Nanobody variants against an anti-sigma factor antagonist

The target, an anti-sigma factor antagonist from Pseudonocardiaceae: MELVITADRSDDAVIVRAKGEVDLGTVAQLTSALDAACDEASPPLAVVADLGGVTFLASSGLSALVRAHERCEDAGTPLRVIVGNRAVLRGFEVTGLDKLLDIREGE

The starting nanobody: QVQLVESGGGLVQPGGSLRLSCAASGFKVRLSDMTWVRQAPGKGPEWIADISDLGDIDRDDSTKGRFTISRDNAKNTLYLQMTSLKPEDTALYYCTAIPIKDRLAGSDKEYRGPGTQVTVSS

Predicted starting complex, target first:
């Protein structure tokens, strides 16, 4: 039920790391962090949504990622999404978002 | 702020052609289900064609290939190319949108523009 968000910055990206479950009760934290990351990133920096620690991603979380993608695209910054398990990846695949967003499996 | 603005209508002679545009803001056409609809005075709305976020097109047989829906994702604009226009095509033409982010958030909201008038007359 808990979601923990941390932010980080590298030479190449502003990174939002999420750990736990993303659902209607927690998604606002993710949305706020992605908004802040997109506002902080300037080209050539990317925004990375690192969902490697996310164990459950509801459709509201998928909606938040589409919203972040649009915001980042308007700002000229690329958005990458990292997933950590097949169940979360399947959520993107079932909705077709794997064809619309840059989704990568984590290392 | 979601907005849809249609343009390209006008008065045209039978047999003529028009290209309608629907410029979108506040969401991406690429990430939306987009539709063209027309409505003649005193009649109900008539679906013409739609294009999904994945680019799949479905269209009404009654326009018999005379009308073609398309989009330009870079310009965030939906189009309707109309050819071989007839007086019965006279109507207000408007676009609608369902952004996939709204659908994924559980909304059934559908956005609609004010429309552009097409009048086909000798």
């Amino acid at each position: 039920m808990e979601l923990v968000i941390t932010a980080d910055r590298s030479d190449d990206a502003v990174i939002v790391r999420a750990k736990g479950e993303v659902d209607l009760g927690t998604v606002a934290q993710l949305t706020s962090a992605l908004d802040a990351a997109c506002d902080e990133a300037s080209p050539p920096l990317a925004v990375v949504a690192d969902l490697g620690g996310v164990t459950f991603l509801a459709s509201s979380g998928l909606s938040a990622l589409v919203r972040a993608h649009e915001r980042c695209e308007d700002a000229g910054t690329p958005l990458r999404v990292i997933v950590g398990n097949r169940a979360v990846l399947r959520g993107f695949e079932v909705t077709g978002l794997d064809k619309l967003l840059d989704i990568r499996e984590g290392e | 702020q979601v907005q849809l603005v249609e343009s390209g209508g006008g008065l045209v002679q039978p047999g003529g052609s028009l290209r309608l545009s629907c410029a979108a803001s506040g969401f991406k056409v690429r990430l939306s289900d987009m539709t063209w609809v027309r409505q003649a005075p005193g009649k109900g709305p008539e679906w013409i064609a739609d294009i999904s976020d994945l680019g799949d097109i479905d269209r009404d047989d009654s326009t018999k290939g005379r009308f073609t829906i398309s989009r330009d994702n870079a310009k965030n604009t939906l189009y309707l190319q109309m050819t071989s226009l007839k007086p019965e095509d006279t109507a207000l033409y408007y676009c609608t949108a369902i952004p996939i982010k709204d659908r994924l958030a559980g909304s059934d909201k559908e956005y609609r523009g004010p429309g552009t008038q097409v009048t086909v007359s000798s």

The site is mostly helical. The binder's CDR1 brings Lys28, Arg30 and Leu31 to a largely acidic stretch formed by target His69, Glu70, Glu73 and Asp74. Its CDR3 lays Ile100, Lys101 and Leu104 along the target from Ser59 to Glu70.

Every structure and outcome here is a model's prediction rather than an experimental finding. Residues are numbered sequentially along each chain, not by an antibody scheme. Each round is compared with the template, the best design so far, and its edits carry forward only where stated.

1. The binder takes histidine in place of Arg30, which hydrogen-bonds to target His69 and forms a salt bridge with Glu73. The edit is predicted to destabilize the complex severely. No reliable binding geometry emerges, perhaps because a short, mostly neutral histidine cannot supply the salt bridge.

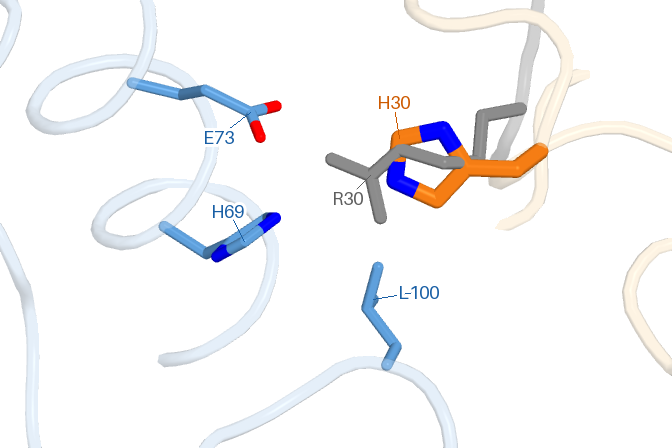
Histidine (orange) in place of Arg30 (gray), with target His69, Glu73 and Leu100 in blue. In every panel, a dashed line is a polar contact in that particular model; the text counts only contacts that most of the models share.

2. This round puts methionine in place of Leu31, which rests against target Glu70 and Leu100, and isoleucine in place of Leu104, which contacts target Leu62 and Ser63 and hydrogen-bonds through its backbone to Ser59. Together they are predicted to destabilize the complex greatly. The binder's placement becomes uncertain; both edits stay hydrophobic, so shape may matter at either position.

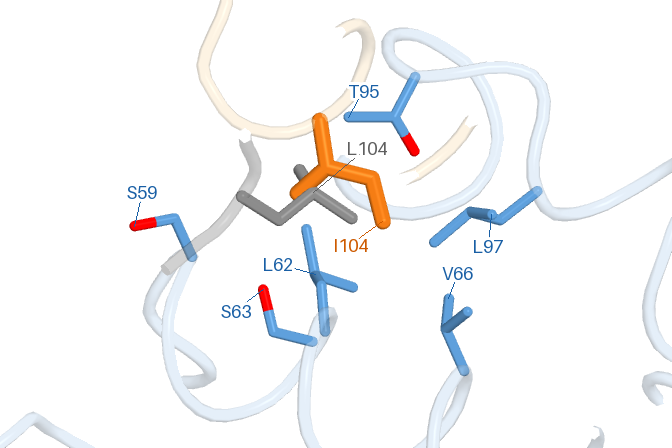
Isoleucine in place of Leu104, near target Ser59, Leu62 and Ser63.

3. Aspartate goes in place of Ala105, a CDR3 residue that grazes target Ser63. Predicted stability is essentially unchanged, and the template stays. Aspartate makes the same glancing contact, apparently adding nothing here.

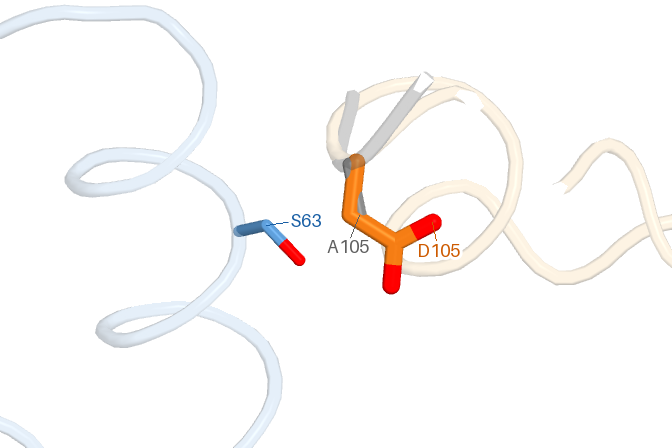
Aspartate in place of Ala105, beside target Ser63.

4. Next comes tyrosine in place of Lys101, which lies along target Val66, Arg67 and Glu70, pairs with the Glu70 charge and makes a backbone hydrogen bond to Ser63. This is predicted to destabilize the complex. The binder has no dependable pose, and losing the salt bridge may be the cost on this template.

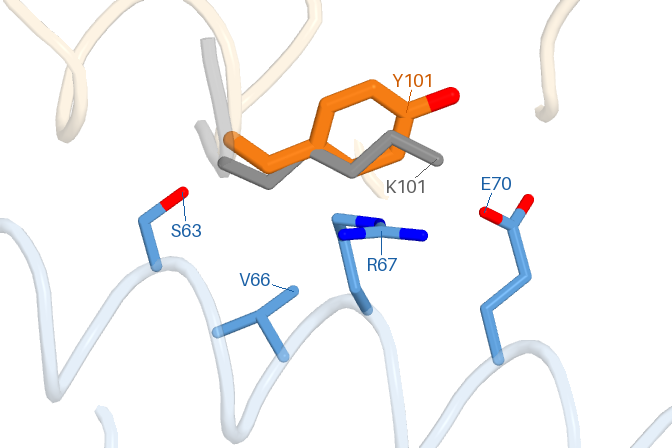
Tyrosine in place of Lys101, with target Ser63, Val66, Arg67 and Glu70.

5. In CDR1, leucine goes in place of Phe27, which only brushes target Glu70. The edit is predicted to stabilize the complex and joins the template. Leu27 makes no lasting target contact, but binder Lys28 gains a salt bridge to target Glu73, and binder Leu31 now meets target His69. The benefit is probably indirect, through how the loop sits.

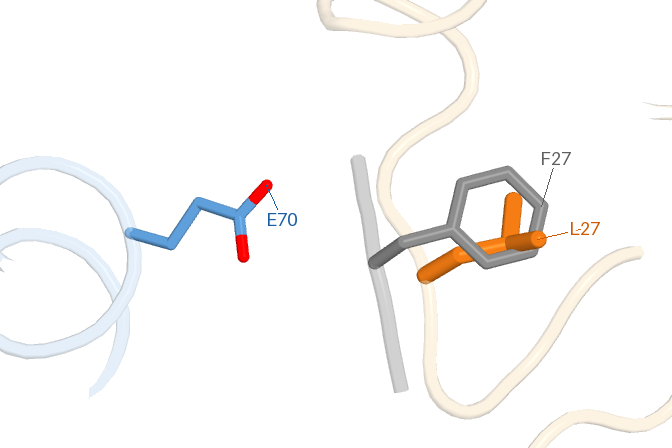
Leucine in place of Phe27, near target Glu70.

6. The edit is aspartate in place of Leu104, the side chain against target Leu62 and Ser63. A large destabilization is predicted. The binder cannot be placed with confidence, plausibly because a carboxylate is costly to bury beside the target's leucine.

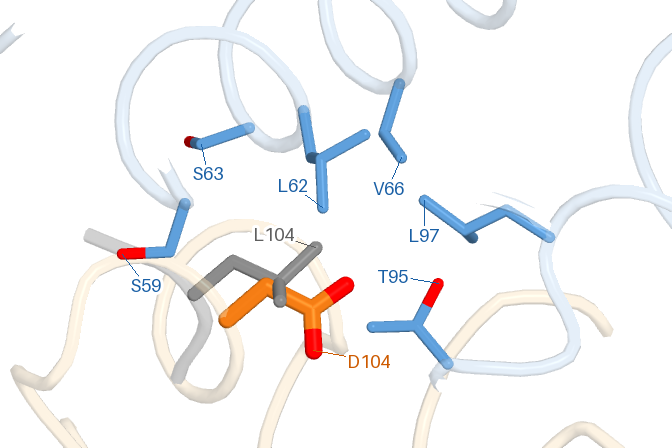
Aspartate in place of Leu104, overlaid on the earlier pose by target Leu62 and Ser63.

7. In CDR2, aspartate goes in place of Leu54, which covers target Gly96, Lys99 and Leu100. It is predicted to destabilize the complex sharply, leaving no trustworthy pose. Despite the target's lysine, this patch seems to call for nonpolar contact.

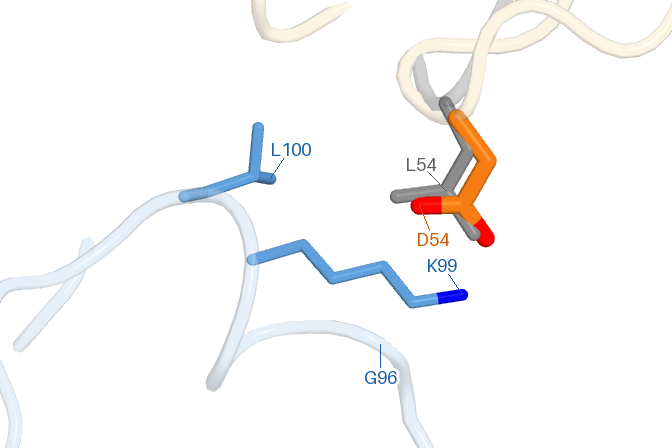
Aspartate in place of Leu54, overlaid on the earlier pose by target Gly96, Lys99 and Leu100.

8. Serine goes in place of Ala105, at the fringe of target Ser63. The prediction is a much less stable complex with an ill-defined geometry. The contacts do not explain this, particularly as aspartate is tolerated in round 3.

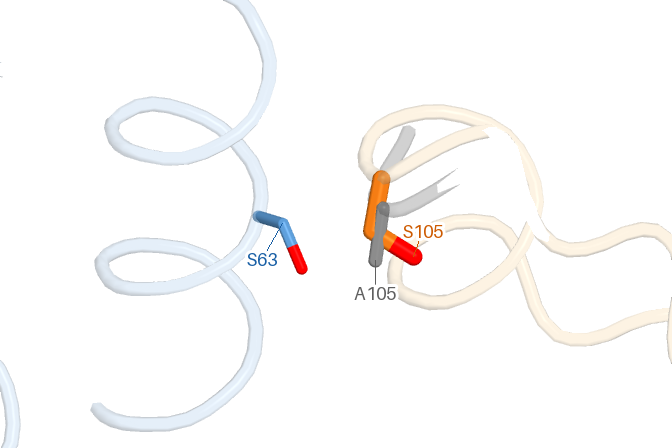
Serine in place of Ala105, superposed on the earlier pose beside target Ser63.

9. Two edits come together: tyrosine in place of Arg30, the partner of target His69 and Glu73, and tryptophan in place of Leu104, on target Leu62 and Ser63. The pair is predicted to destabilize the complex strongly. No clear pose remains, which could reflect lost charge, crowding by the indole, or both.

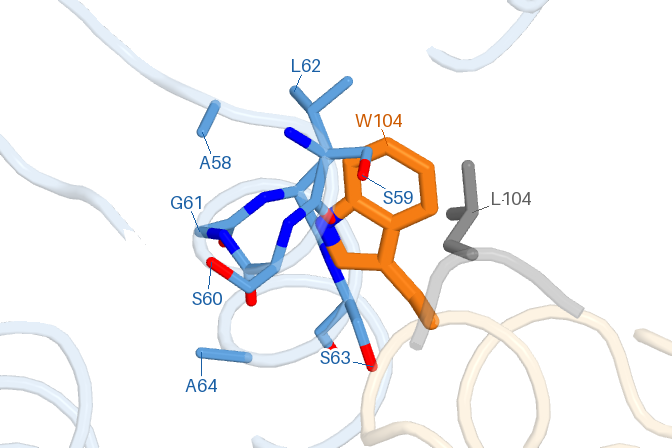
Tryptophan in place of Leu104, superposed on the earlier pose along target Ala58 to Ala64.

10. The binder receives isoleucine in place of Leu54, over target Gly96, Lys99 and Leu100, and histidine in place of Ala105, next to target Ser63. Predicted stability falls steeply, and the docking becomes unreliable. Branching near the backbone at 54 or bulk at 105 might be responsible.

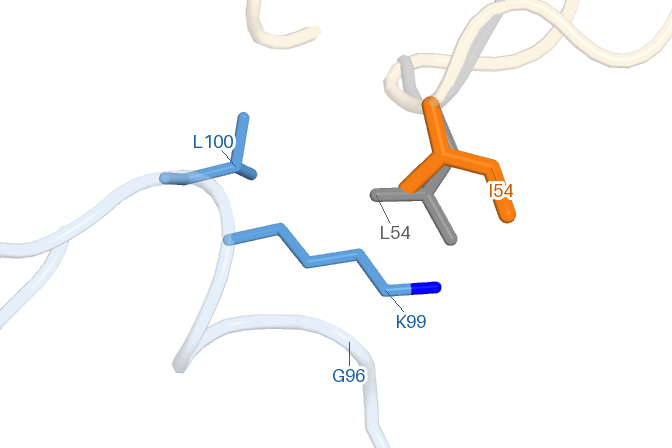
Isoleucine in place of Leu54, laid on the earlier pose with target Gly96, Lys99 and Leu100.

11. Tyrosine goes in place of both Leu54, on the target's Gly96 patch, and binder Ile100, which touches target Val66. These edits are predicted to destabilize the complex heavily. The arrangement is unresolved; either ring may be too large for a surface fitted by an aliphatic side chain.

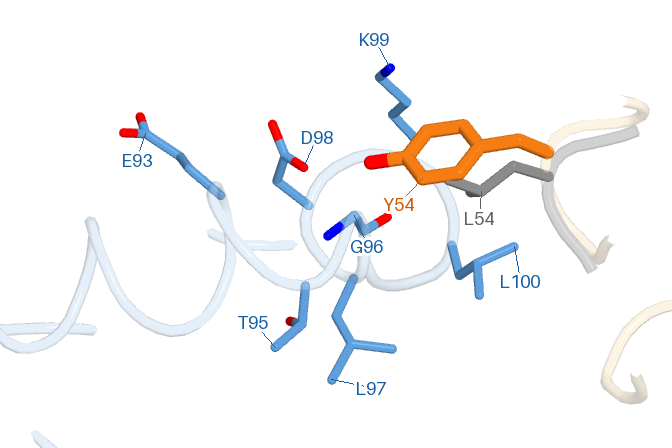
Tyrosine in place of Leu54, laid on the earlier pose near target Gly96, Leu97 and Leu100.

12. This round pairs isoleucine in place of Leu54, on that same patch, with asparagine in place of Leu104, against target Leu62 and Ser63. The complex is predicted to be far less stable, with no settled pose. A polar amide probably suits the Leu62 surface poorly, though its effect cannot be separated from the isoleucine's.

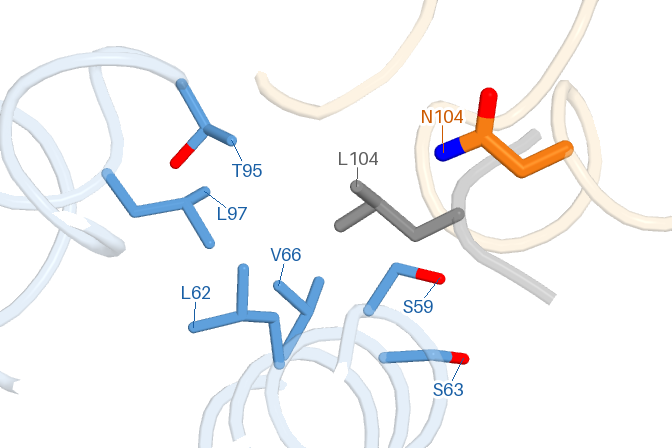
Asparagine in place of Leu104, overlaid on the earlier pose near target Leu62, Ser63 and Leu97.

13. Tyrosine in place of Arg30, which engages target His69 and Glu73, is now tried alone. It is predicted to destabilize the complex greatly, and placement is again uncertain. As with histidine, the likely problem is the missing positive charge opposite Glu73.

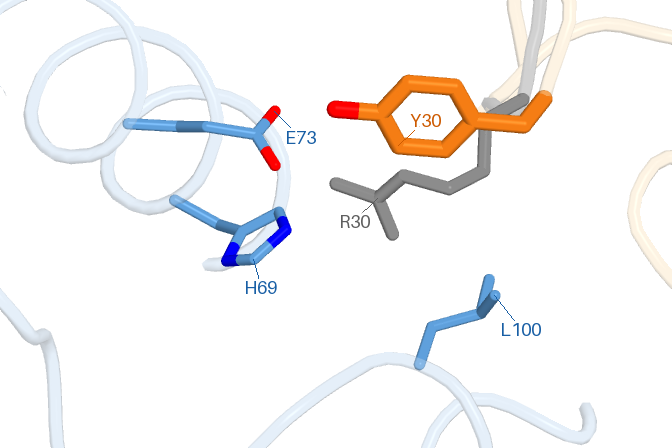
Tyrosine in place of Arg30, superposed on the earlier pose with target His69 and Glu73.

14. Alanine goes in place of Asp53, a CDR2 residue in faint contact with target Leu100. This is predicted to stabilize the complex greatly, and the variant becomes the template. Ala53 makes equally little contact, while binder Leu31 leaves target His69 and binder Leu54 leaves target Lys99. The contacts therefore do not explain the gain; removing a carboxylate from the edge of a hydrophobic patch may lower the cost of shedding water.

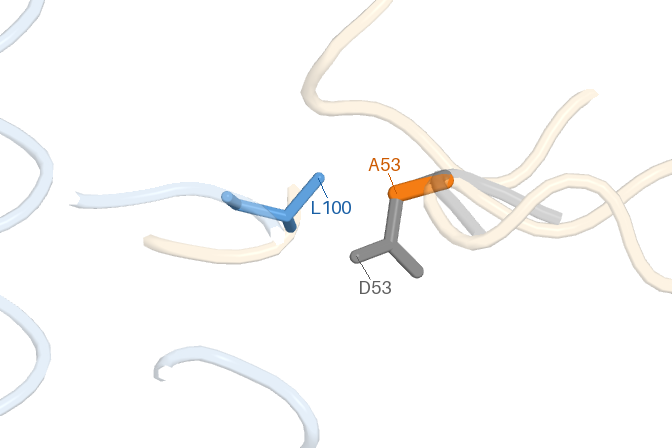
Alanine in place of Asp53, beside target Leu100.

15. The binder takes alanine in place of Leu104, still seated on target Leu62 and Ser63. Severe destabilization is predicted, without a credible pose. Alanine could offer the same backbone bond to target Ser59, so the leucine side chain is probably what matters.

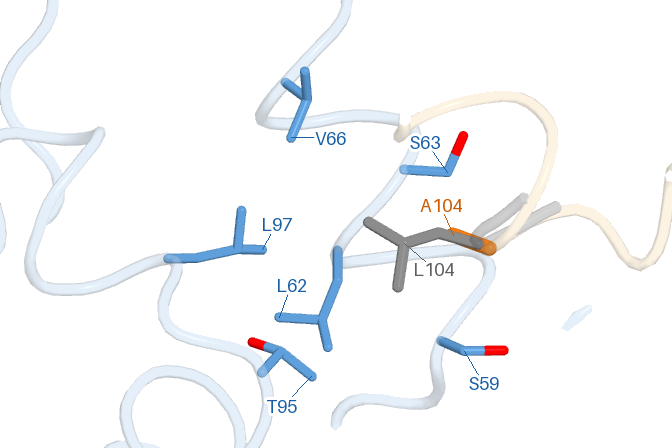
Alanine in place of Leu104, laid on the earlier pose with target Ser59, Leu62 and Ser63.

16. Phenylalanine goes in place of Leu54, which now contacts target Gly96 and Leu100. The edit is predicted to destabilize the complex. The ring reaches the same residues, so the contacts leave the loss unexplained, though a flat ring may fit less snugly.

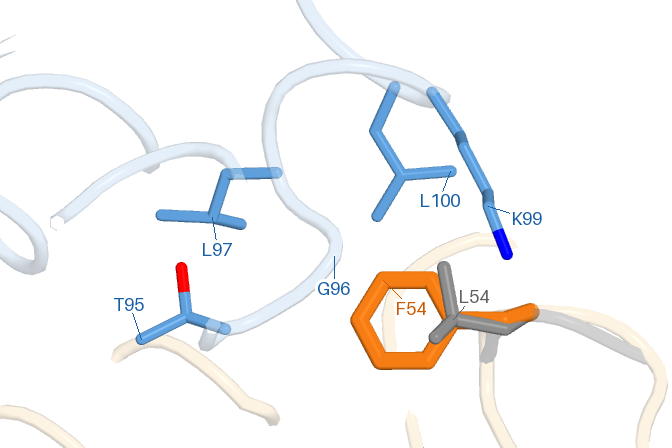
Phenylalanine in place of Leu54, with target Gly96, Lys99 and Leu100.

17. Here lysine goes in place of Arg30, which bonds to target His69 and Glu73. Predicted stability holds about level, and the template keeps arginine. Lysine retains the salt bridge but loses the hydrogen bond, while binder Leu31 returns to target His69. A long, positive side chain appears to be the main requirement.

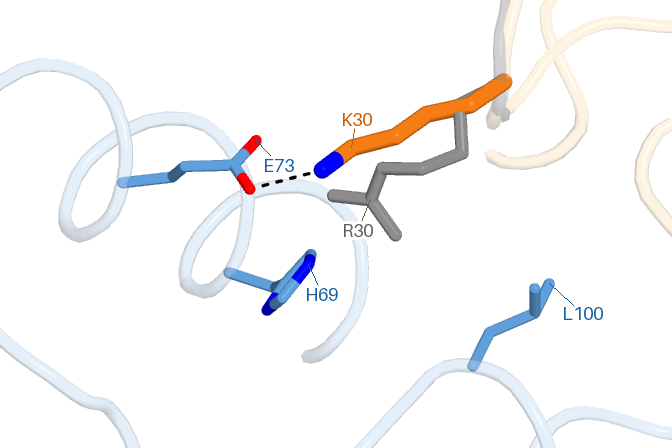
Lysine in place of Arg30, with target His69, Glu73 and Leu100.

18. This round combines tyrosine in place of Lys101, which spans target Val66, Arg67 and Glu70, with aspartate in place of Ala105, which skims target Ser63. The pair is predicted to stabilize the complex, and both enter the template. Tyr101 keeps lysine's packing and backbone bond, adds packing against target Ser63, and trades the Glu70 salt bridge for a hydrogen bond. Binder Asp105 and Asp102 both form salt bridges with target Arg67. Binder Leu31 shifts from target Leu100 to His69, and binder Leu104 loses its bond to target Ser59. A more negative CDR3 plausibly complements Arg67. Neither edit helps alone on the starting design, so the gain may depend on their pairing, on the intervening edits, or on both.

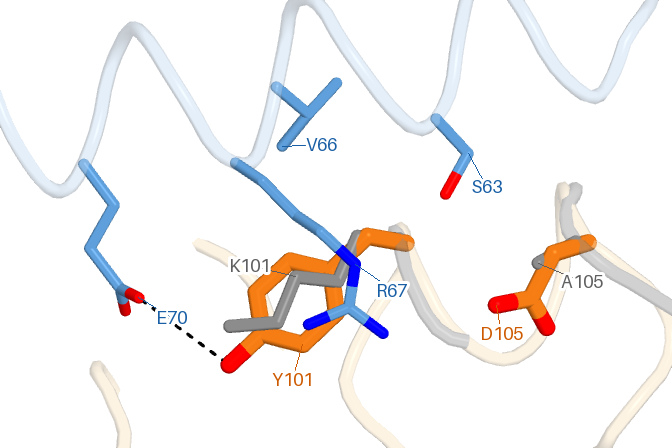
Tyrosine in place of Lys101 and aspartate in place of Ala105, with target Ser63, Val66, Arg67 and Glu70.

19. Phenylalanine returns in place of Leu27, now lightly touching target Glu70, alongside arginine in place of Leu54, on target Gly96 and Leu100. The combination is predicted to destabilize the complex severely, and no convincing pose is found. It reverses a favorable edit and puts a positive charge near target Lys99; either could contribute.

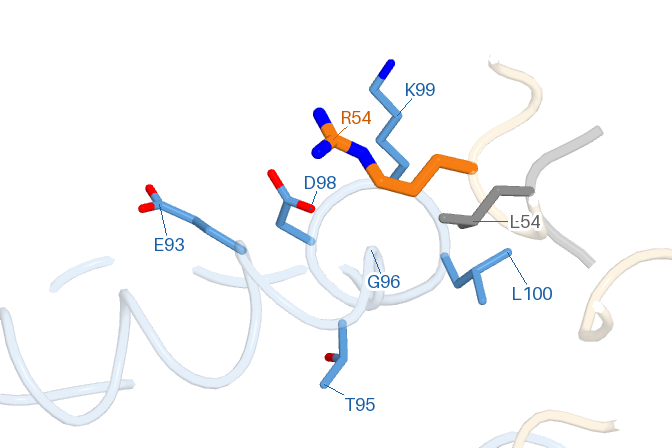
Arginine in place of Leu54, near target Gly96, Lys99 and Leu100.

The best design comes from round 18, carries Leu27, Ala53, Tyr101 and Asp105, and is predicted to form a far more stable complex than the start, with a confidently modelled interface: QVQLVESGGGLVQPGGSLRLSCAASGLKVRLSDMTWVRQAPGKGPEWIADISALGDIDRDDSTKGRFTISRDNAKNTLYLQMTSLKPEDTALYYCTAIPIYDRLDGSDKEYRGPGTQVTVSS

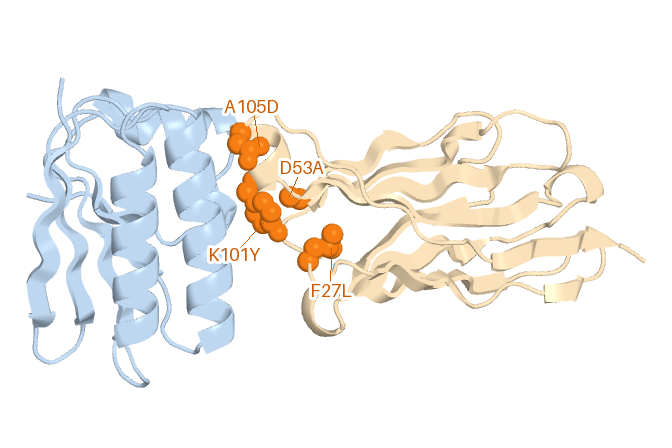
The whole final complex, with the target pale blue, the binder pale orange and side chains that differ from the start as orange spheres.

The predictions favor a binder that matches this target's charges locally. In CDR1, that means long, positive side chains: Lys28 facing target Asp74, and arginine or lysine at 30 facing target Glu73. In CDR3, it means Asp102 and Asp105 around target Arg67, together with Tyr101 lying along the helix, an arrangement supported only as a combination.

They also favor closely fitted aliphatic contacts, with Leu54 on target Gly96 and Leu100, and Leu104 on target Leu62, Ser63 and Leu97. No variant replacing either leucine matches its template. Binder Leu31 and Ile100 add packing, though neither is edited alone. At the margins, leucine at 27 and alanine at 53 are preferred despite making little contact. The predictions argue against histidine or tyrosine at 30, charge or aromatic bulk at 54, a small or charged residue at 104, aspartate at 53 and serine at 105.